# Side-chain edits in a minibinder against an IPExxxVDY family protein

The target was an IPExxxVDY family protein from Bacteroidota, of which this sequence may be a single domain.

Target sequence: MAKLKLDSDPEPEVFLIAISSHVNDYRICWSLNNSLGLDLCRRDEDIEGQGPERMARFSAFDHREEESQATITLVSNHAPEGVLVADQRQADYFLLVDEACSLRPDEALERVKMAEFVLTAFTLDITNIKGAYKLLE

Starting 64-residue minibinder: GPSYAEILFNALFRGLPPSQREQAKKDLKKIKEGTMTIEQFLDKYDVPEEDRELIIEDIKKRVN

Modelled complex:
């Protein structure tokens, strides 16, 4: 059953981690899978965003916990055509951890920081970032 | 354990949308049959230049 999400849902139940890295999306995906014990897999449809001159497409990867049905999602912030969350241009990737996941937020951040190819990582308050709602699509 | 080239190829493969993975499997068979070149494969799947040498090495092992 599809669930309709209202525009006015101001409290997403996710822990948001911004990641700085120089490597491409499938390399960082591999590193995060290894470090966090996940099975992040490429989503069939990219997230669409508005680039300066044309529509941009951003890769997304999902992991679903079988027991809780909660998801962890990796999203690219940069594409040749633009940046998905412009206020956070310095972030190359975002990891969204559903609060229902068994992986605790502080452990998730620690393991992301330890992952190969991660230069820096830090938590963000998704409710205070303009355009961050695009990460939830 | 698997070689670094094998690890990188598996990462590339998991980095393809699921709908493209079936075609990628078919395209590997085409390379083995001689109806597609490795270079055509790399171009089709937009493999970054930095990864091409290692991906070529792994594809050669798979099709031989």
């Amino acid at each position: 059953m599809a669930k309709l999400k209202l525009d006015s849902d101001p409290e997403p139940e996710v822990f948001l981690i911004a990641i700085s890295s120089h490597v491409n999306d499938y390399r960082i995906c591999w590193s995060l899978n290894n470090s966090l014990g996940l099975d992040l897999c490429r989503r069939d449809e990219d997230i669409e965003g508005q680039g300066p001159e044309r529509m941009a497409r951003f890769s997304a990867f999902d992991h679903r916990e079988e027991e809780s049905q909660a998801t962890i999602t990796l999203v690219s912030n940069h594409a040749p055509e633009g940046v998905l969350v412009a206020d956070q241009r310095q972030a190359d990737y975002f990891l969204l951890v559903d609060e229902a996941c068994s992986l605790r937020p502080d452990e998730a951040l620690e393991r992301v920081k330890m992952a190969e190819f991660v230069l820096t990582a830090f938590t963000l308050d998704i409710t205070n970032i303009k355009g961050a709602y695009k990460l939830l699509e | 354990g698997p070689s670094y080239a094998e690890i990188l190829f598996n990462a590339l493969f998991r980095g393809l949308p699921p709908s493209q993975r079936e075609q990628a499997k078919k395209d590997l068979k085409k390379i083995k049959e001689g109806t597609m070149t490795i270079e055509q494969f790399l171009d089709k799947y937009d493999v970054p230049e930095e990864d091409r040498e290692l991906i070529i090495e792994d594809i050669k092992k798979r099709v031989n």

The site on the target comprised helical residues Y26, R27, W30 and N33, strand residue F61, and loop residues N24, D39 through D44, and F117. All structures and outcomes here were computed, and none was confirmed by experiment. Each trial edited the best design so far, called the incumbent, and was compared with it.

Trial 1. With Y4W and R14K, both in the binder's first helix, predicted binding was stronger. Y4 had hydrogen-bonded to target R27, whereas the larger W4 lay against target W30 and F117. K14 preserved the salt bridge to target D39, rested on C41, and exchanged a hydrogen bond to the L40 backbone for a backbone-to-backbone bond with R42. Binder L8 also reached target Y26. Either edit could have supplied the gain, and both were carried forward.

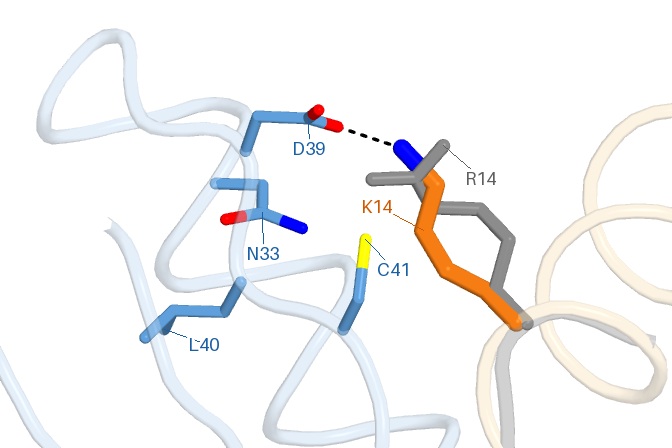
R14K near target N33, D39, L40 and C41, with the old side chain gray, the new one orange and target residues blue. The close-ups each come from a single predicted structure, whose polar contacts are dashed; the discussion ignores those that don't recur across predictions.

Trial 2. L8D, in the first helix, came out far behind in the prediction. The leucine had lain against target Y26 and R27, and the variant could not be placed reliably. Although aspartate might seem a natural partner for arginine, the position probably needed a nonpolar surface against the tyrosine ring and the arginine's hydrocarbon stem.

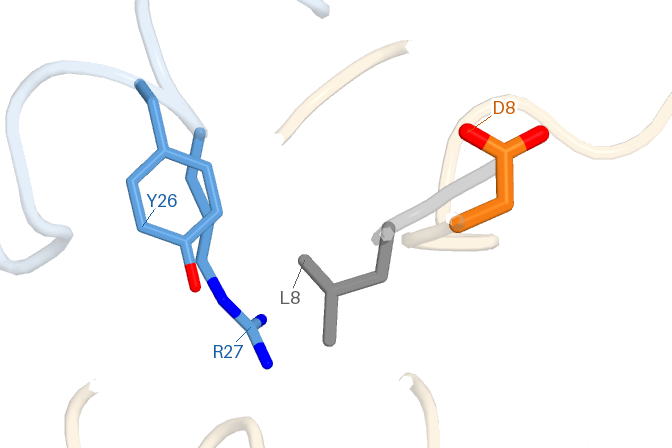
L8D beside target Y26 and R27.

Trial 3. Predicted affinity fell sharply with D51I, in the fourth helix. The aspartate had hydrogen-bonded to target N24 and Y26, nestled against Y26 and formed a salt bridge with R27. Isoleucine can supply none of those polar interactions, which may explain why no dependable binding arrangement emerged.

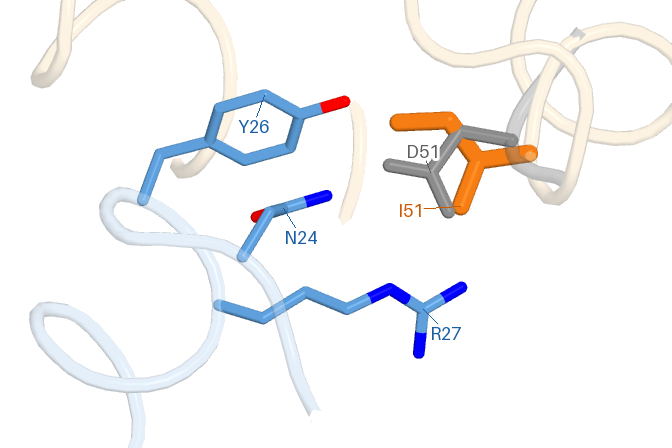
D51I laid onto the earlier design's pose, near target N24, Y26 and R27.

Trial 4. L12I and P17R together made the design much less likely to bind, by the model. L12, in the first helix, had touched target Y26, while P17, in the following loop, had rested on target R42 and D44. The variant's placement was uncertain. Isoleucine branches close to the backbone and may have fitted poorly, or arginine may have loosened the loop and brought positive charge near R42.

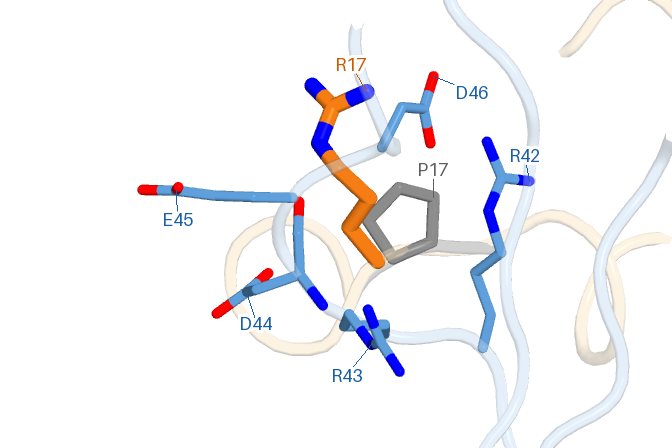
P17R laid onto the earlier design's pose, alongside target R42 through D46.

Trial 5. L12F came out ahead in the prediction. Like leucine, phenylalanine packed against target Y26, but its broad ring plausibly suited the aromatic partner better. Nearby, binder A11 picked up a contact with target W30, and L8 lost its contact with Y26. F12 joined W4 and K14 in the new incumbent.

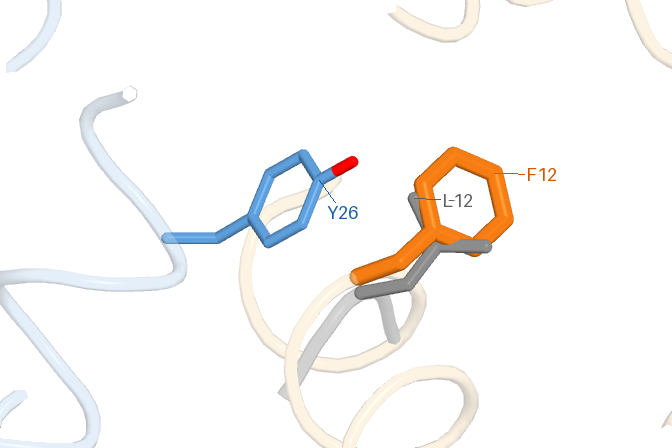
L12F next to target Y26.

Trial 6. Q20E, in the second helix, left predicted binding essentially unchanged. Neither glutamine nor glutamate touched the target consistently, so the added charge had no steady partner there. The incumbent kept Q20.

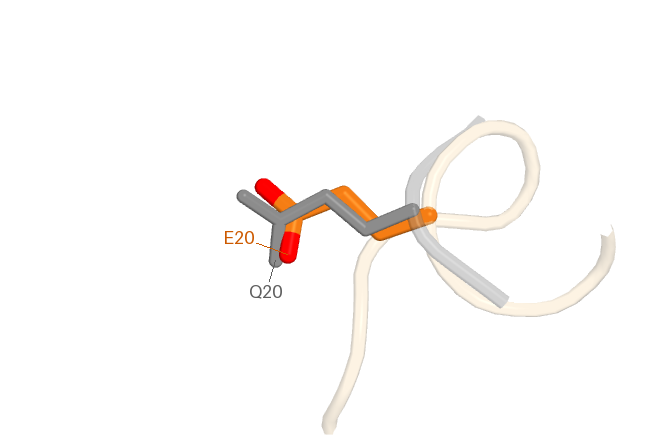
Q20E, with no target residue close enough to be drawn.

Trial 7. With G15L, in the first helix, predicted binding was far weaker. The glycine backbone had hydrogen-bonded to target R42, and the variant found no convincing position. Having no side chain, glycine lets a helix approach its partner closely, and leucine probably took up more room than the site offered.

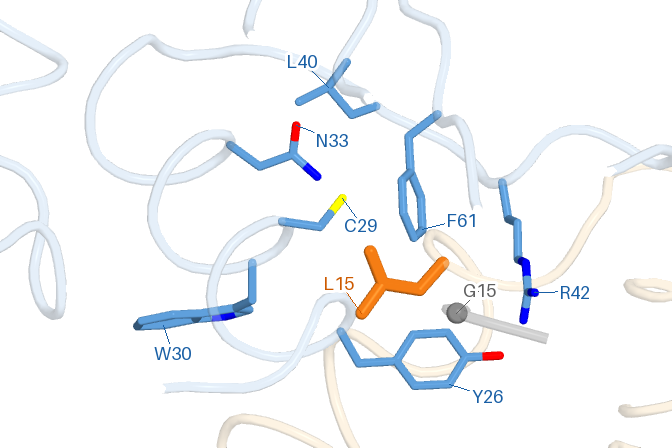
G15L among target Y26, C29, W30, N33, L40, R42 and F61.

Trial 8. T35K and N64Q, in a loop and at the binder's C-terminus, came out about level in the prediction. Neither position made a lasting target contact before or after, and the edits were not retained.

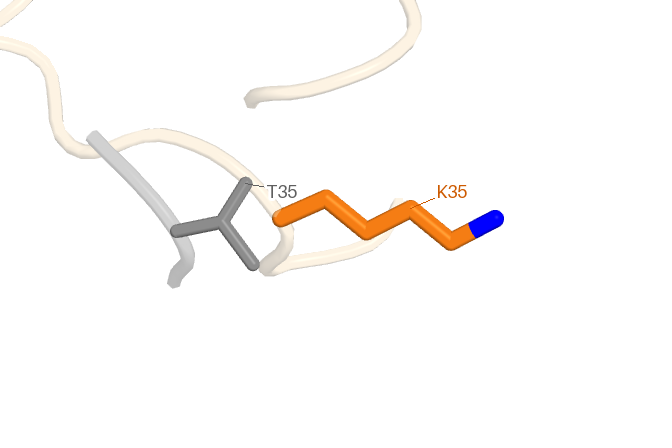
T35K, with no target residue within drawing range.

Trial 9. Predicted affinity held roughly steady with K61V. This binder position shared the fourth helix with D51, but neither lysine nor valine engaged the target steadily. The incumbent stood.

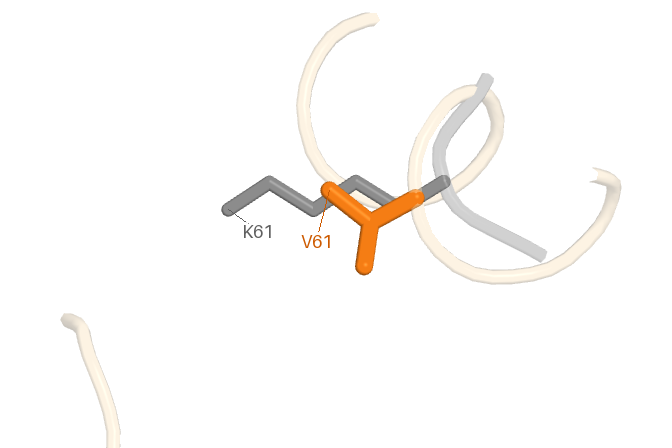
K61V, shown without target residues because none lies close enough.

Trial 10. The pairing of A11Q and D51G fell far behind in the prediction and gave no trustworthy complex. A11, in the first helix, had sat against target W30, where a long polar glutamine might crowd the ring. Glycine at 51 removed the carboxylate that had engaged target N24, Y26 and R27. Either edit could have been responsible.

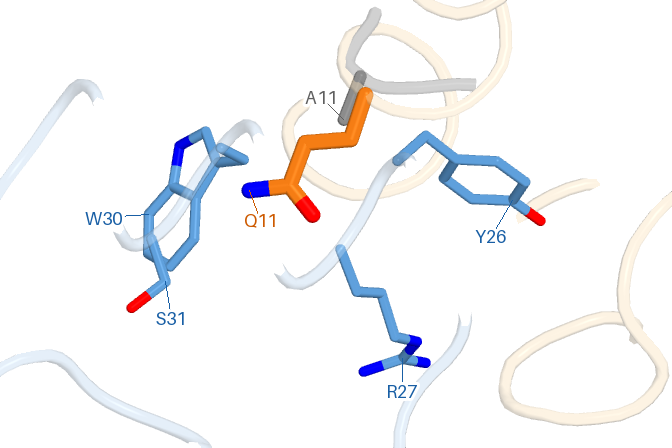
A11Q laid onto the earlier design's pose, near target Y26, R27, W30 and S31.

Trial 11. W4Y and L16R weakened predicted binding. The restored tyrosine regained its hydrogen bond to target R27 but gave up tryptophan's contact with W30. In the loop after the first helix, L16 had only grazed target R42, whereas R16 put a positive charge close to it. Lost aromatic packing and charge repulsion were both plausible causes, so the trial did not establish tryptophan's advantage on its own.

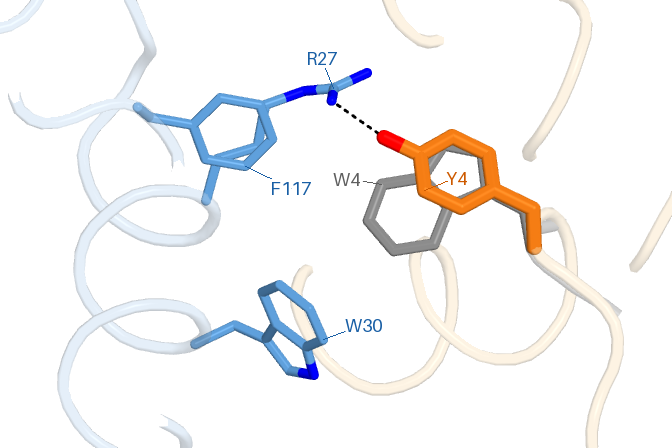
W4Y near target R27, W30 and F117.

Trial 12. A variant carrying L8M and D51N was far less likely to bind, by the model. L8 had leaned on target R27, and D51 had formed a salt bridge with the same residue. No reliable pose remained. Asparagine resembles aspartate in shape but lacks its charge, suggesting that the salt bridge mattered, although the more flexible methionine may also have contributed.

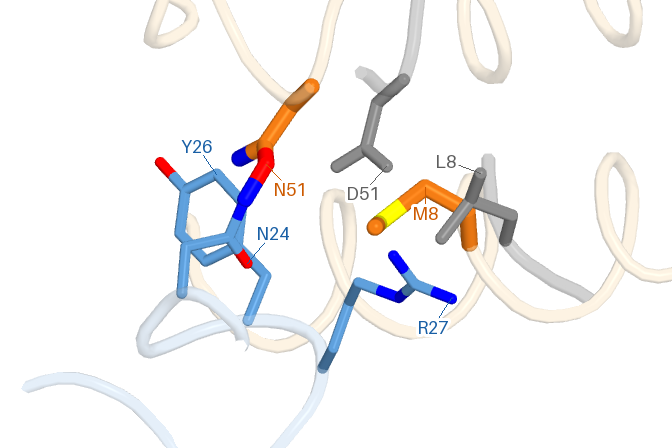
D51N and L8M beside target N24, Y26 and R27.

Trial 13. Predicted affinity dropped steeply with F12E and D51R. Glutamate replaced the ring that had met target Y26, and arginine reversed the charge facing target R27. The variant could not be docked with confidence, and either mismatch might have sufficed.

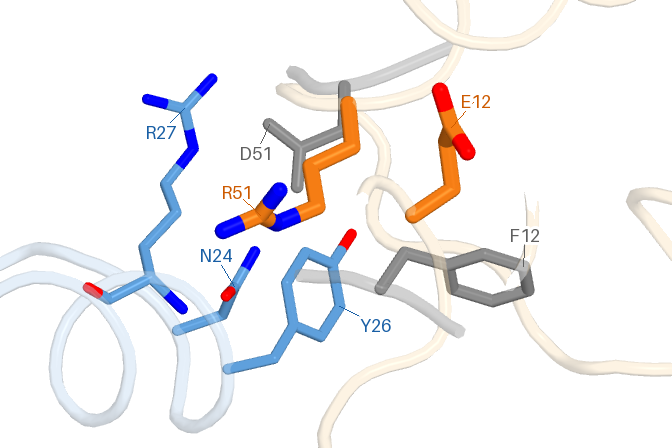
D51R and F12E laid onto the earlier design's pose, near target N24, Y26 and R27.

Trial 14. P18S, in the second helix, and D51E came out well behind in the prediction, by a large margin. P18 had packed against target D44, while serine only brushed R42 and D44. E51 kept the interactions with target Y26 and R27 but lost the hydrogen bond to N24, and binder P48 lost contact with Y26. Glutamate's extra carbon may have disturbed a close fit, though its effect could not be separated from the loss of proline.

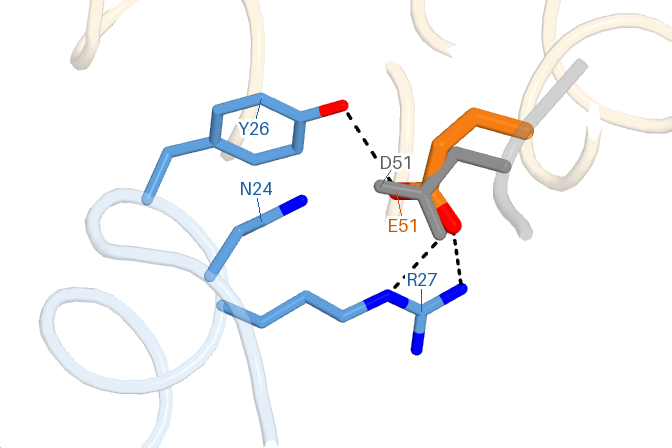
D51E beside target N24, Y26 and R27.

Trial 15. Predicted binding was much weaker with A11V and L54D. Valine still touched target W30, as alanine had, and position 54, in the fourth helix, had no regular target contact in either form. Only the contact between binder K14 and target C41 disappeared, which hardly explained so large a loss. Valine may have strained the fit, or aspartate may have destabilized the binder's own fold.

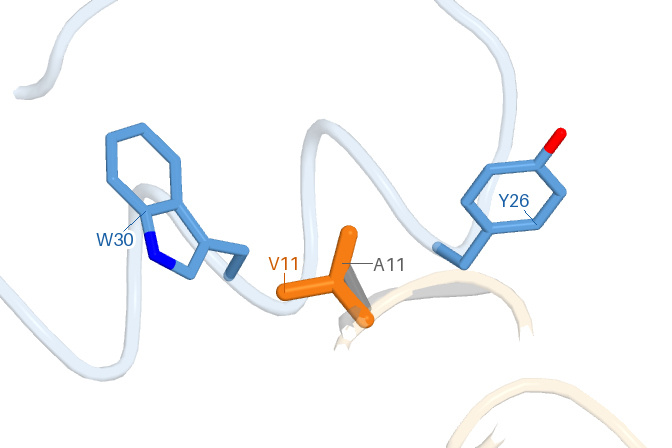
A11V near target Y26 and W30.

Trial 16. D51I, now made in the incumbent containing F12, again left the design far less likely to bind, by the model. As in trial 3, its position on the target was unresolved. Phenylalanine evidently could not compensate for losing the polar links to target N24, Y26 and R27.

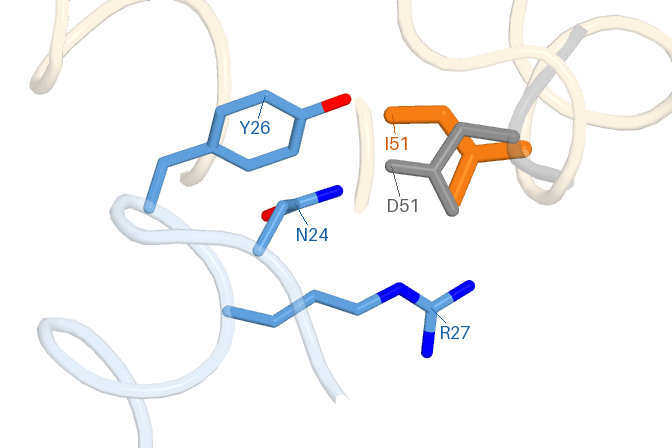
D51I superimposed on the earlier design's pose, with target N24, Y26 and R27.

Trial 17. With F12Y and G15A, predicted affinity fell a long way. Y12 still packed against target Y26. A15 kept the backbone hydrogen bond to target R42 and added contacts with Y26 and F61, while binder L8 again touched Y26. The contacts alone therefore did not explain the decline. The new methyl group may have crowded the interface, as leucine probably did, or the tyrosine hydroxyl may have been poorly accommodated.

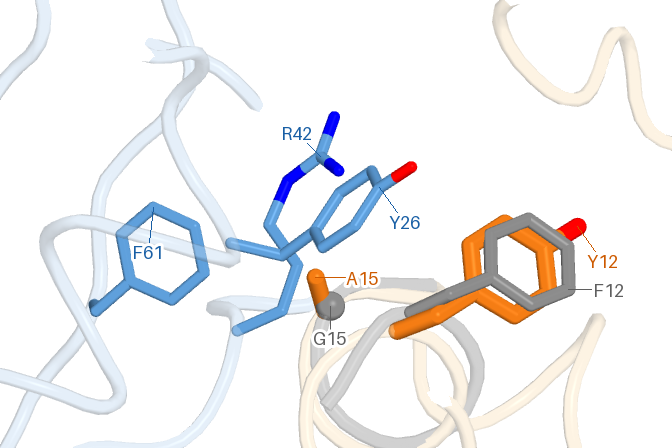
G15A and F12Y near target Y26, R42 and F61.

The best design overall was the incumbent from trial 5, carrying Y4W, R14K and L12F. It came out far ahead of the starting design in the prediction, and its interface was modelled with confidence.

Final sequence: GPSWAEILFNAFFKGLPPSQREQAKKDLKKIKEGTMTIEQFLDKYDVPEEDRELIIEDIKKRVN

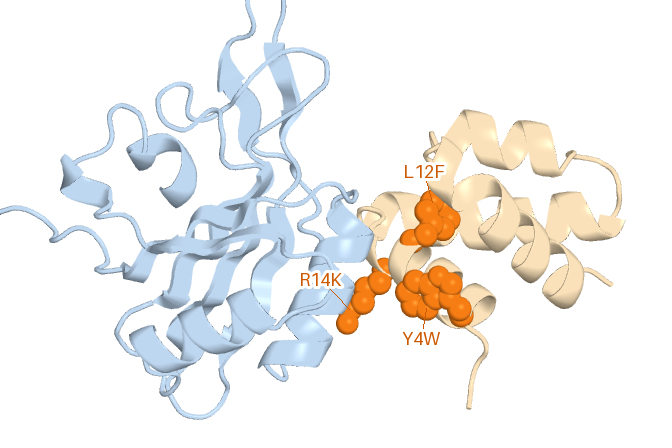
The whole final complex, with the target pale blue, the binder pale orange and side chains that differ from the start as orange spheres.

For this target, the predictions favored a nonpolar face on the binder's first helix, with W4, I7 and a small A11 against target W30, L8 against R27, and phenylalanine at 12 against Y26. They favored glycine at 15, whose backbone bonded to target R42, and aspartate at 51, which engaged N24, Y26 and R27 at once. The best design also paired K14 with target D39, set P17 and P18 against the R42 to D44 loop, hydrogen-bonded S19 to D44, and rested P48 on Y26. The contributions of I7, S19 and P48 were never tested.

The clearest edits to avoid, by the model, were aspartate at 8, a bulky residue at 15 and isoleucine at 51. Paired edits also cautioned against other replacements at 51, enlarging A11, polar groups at 12, removing P17 or P18, placing positive charge near target R42, and charging L54. The edits at binder positions 20, 35, 61 and 64, outside the interface, made little predicted difference.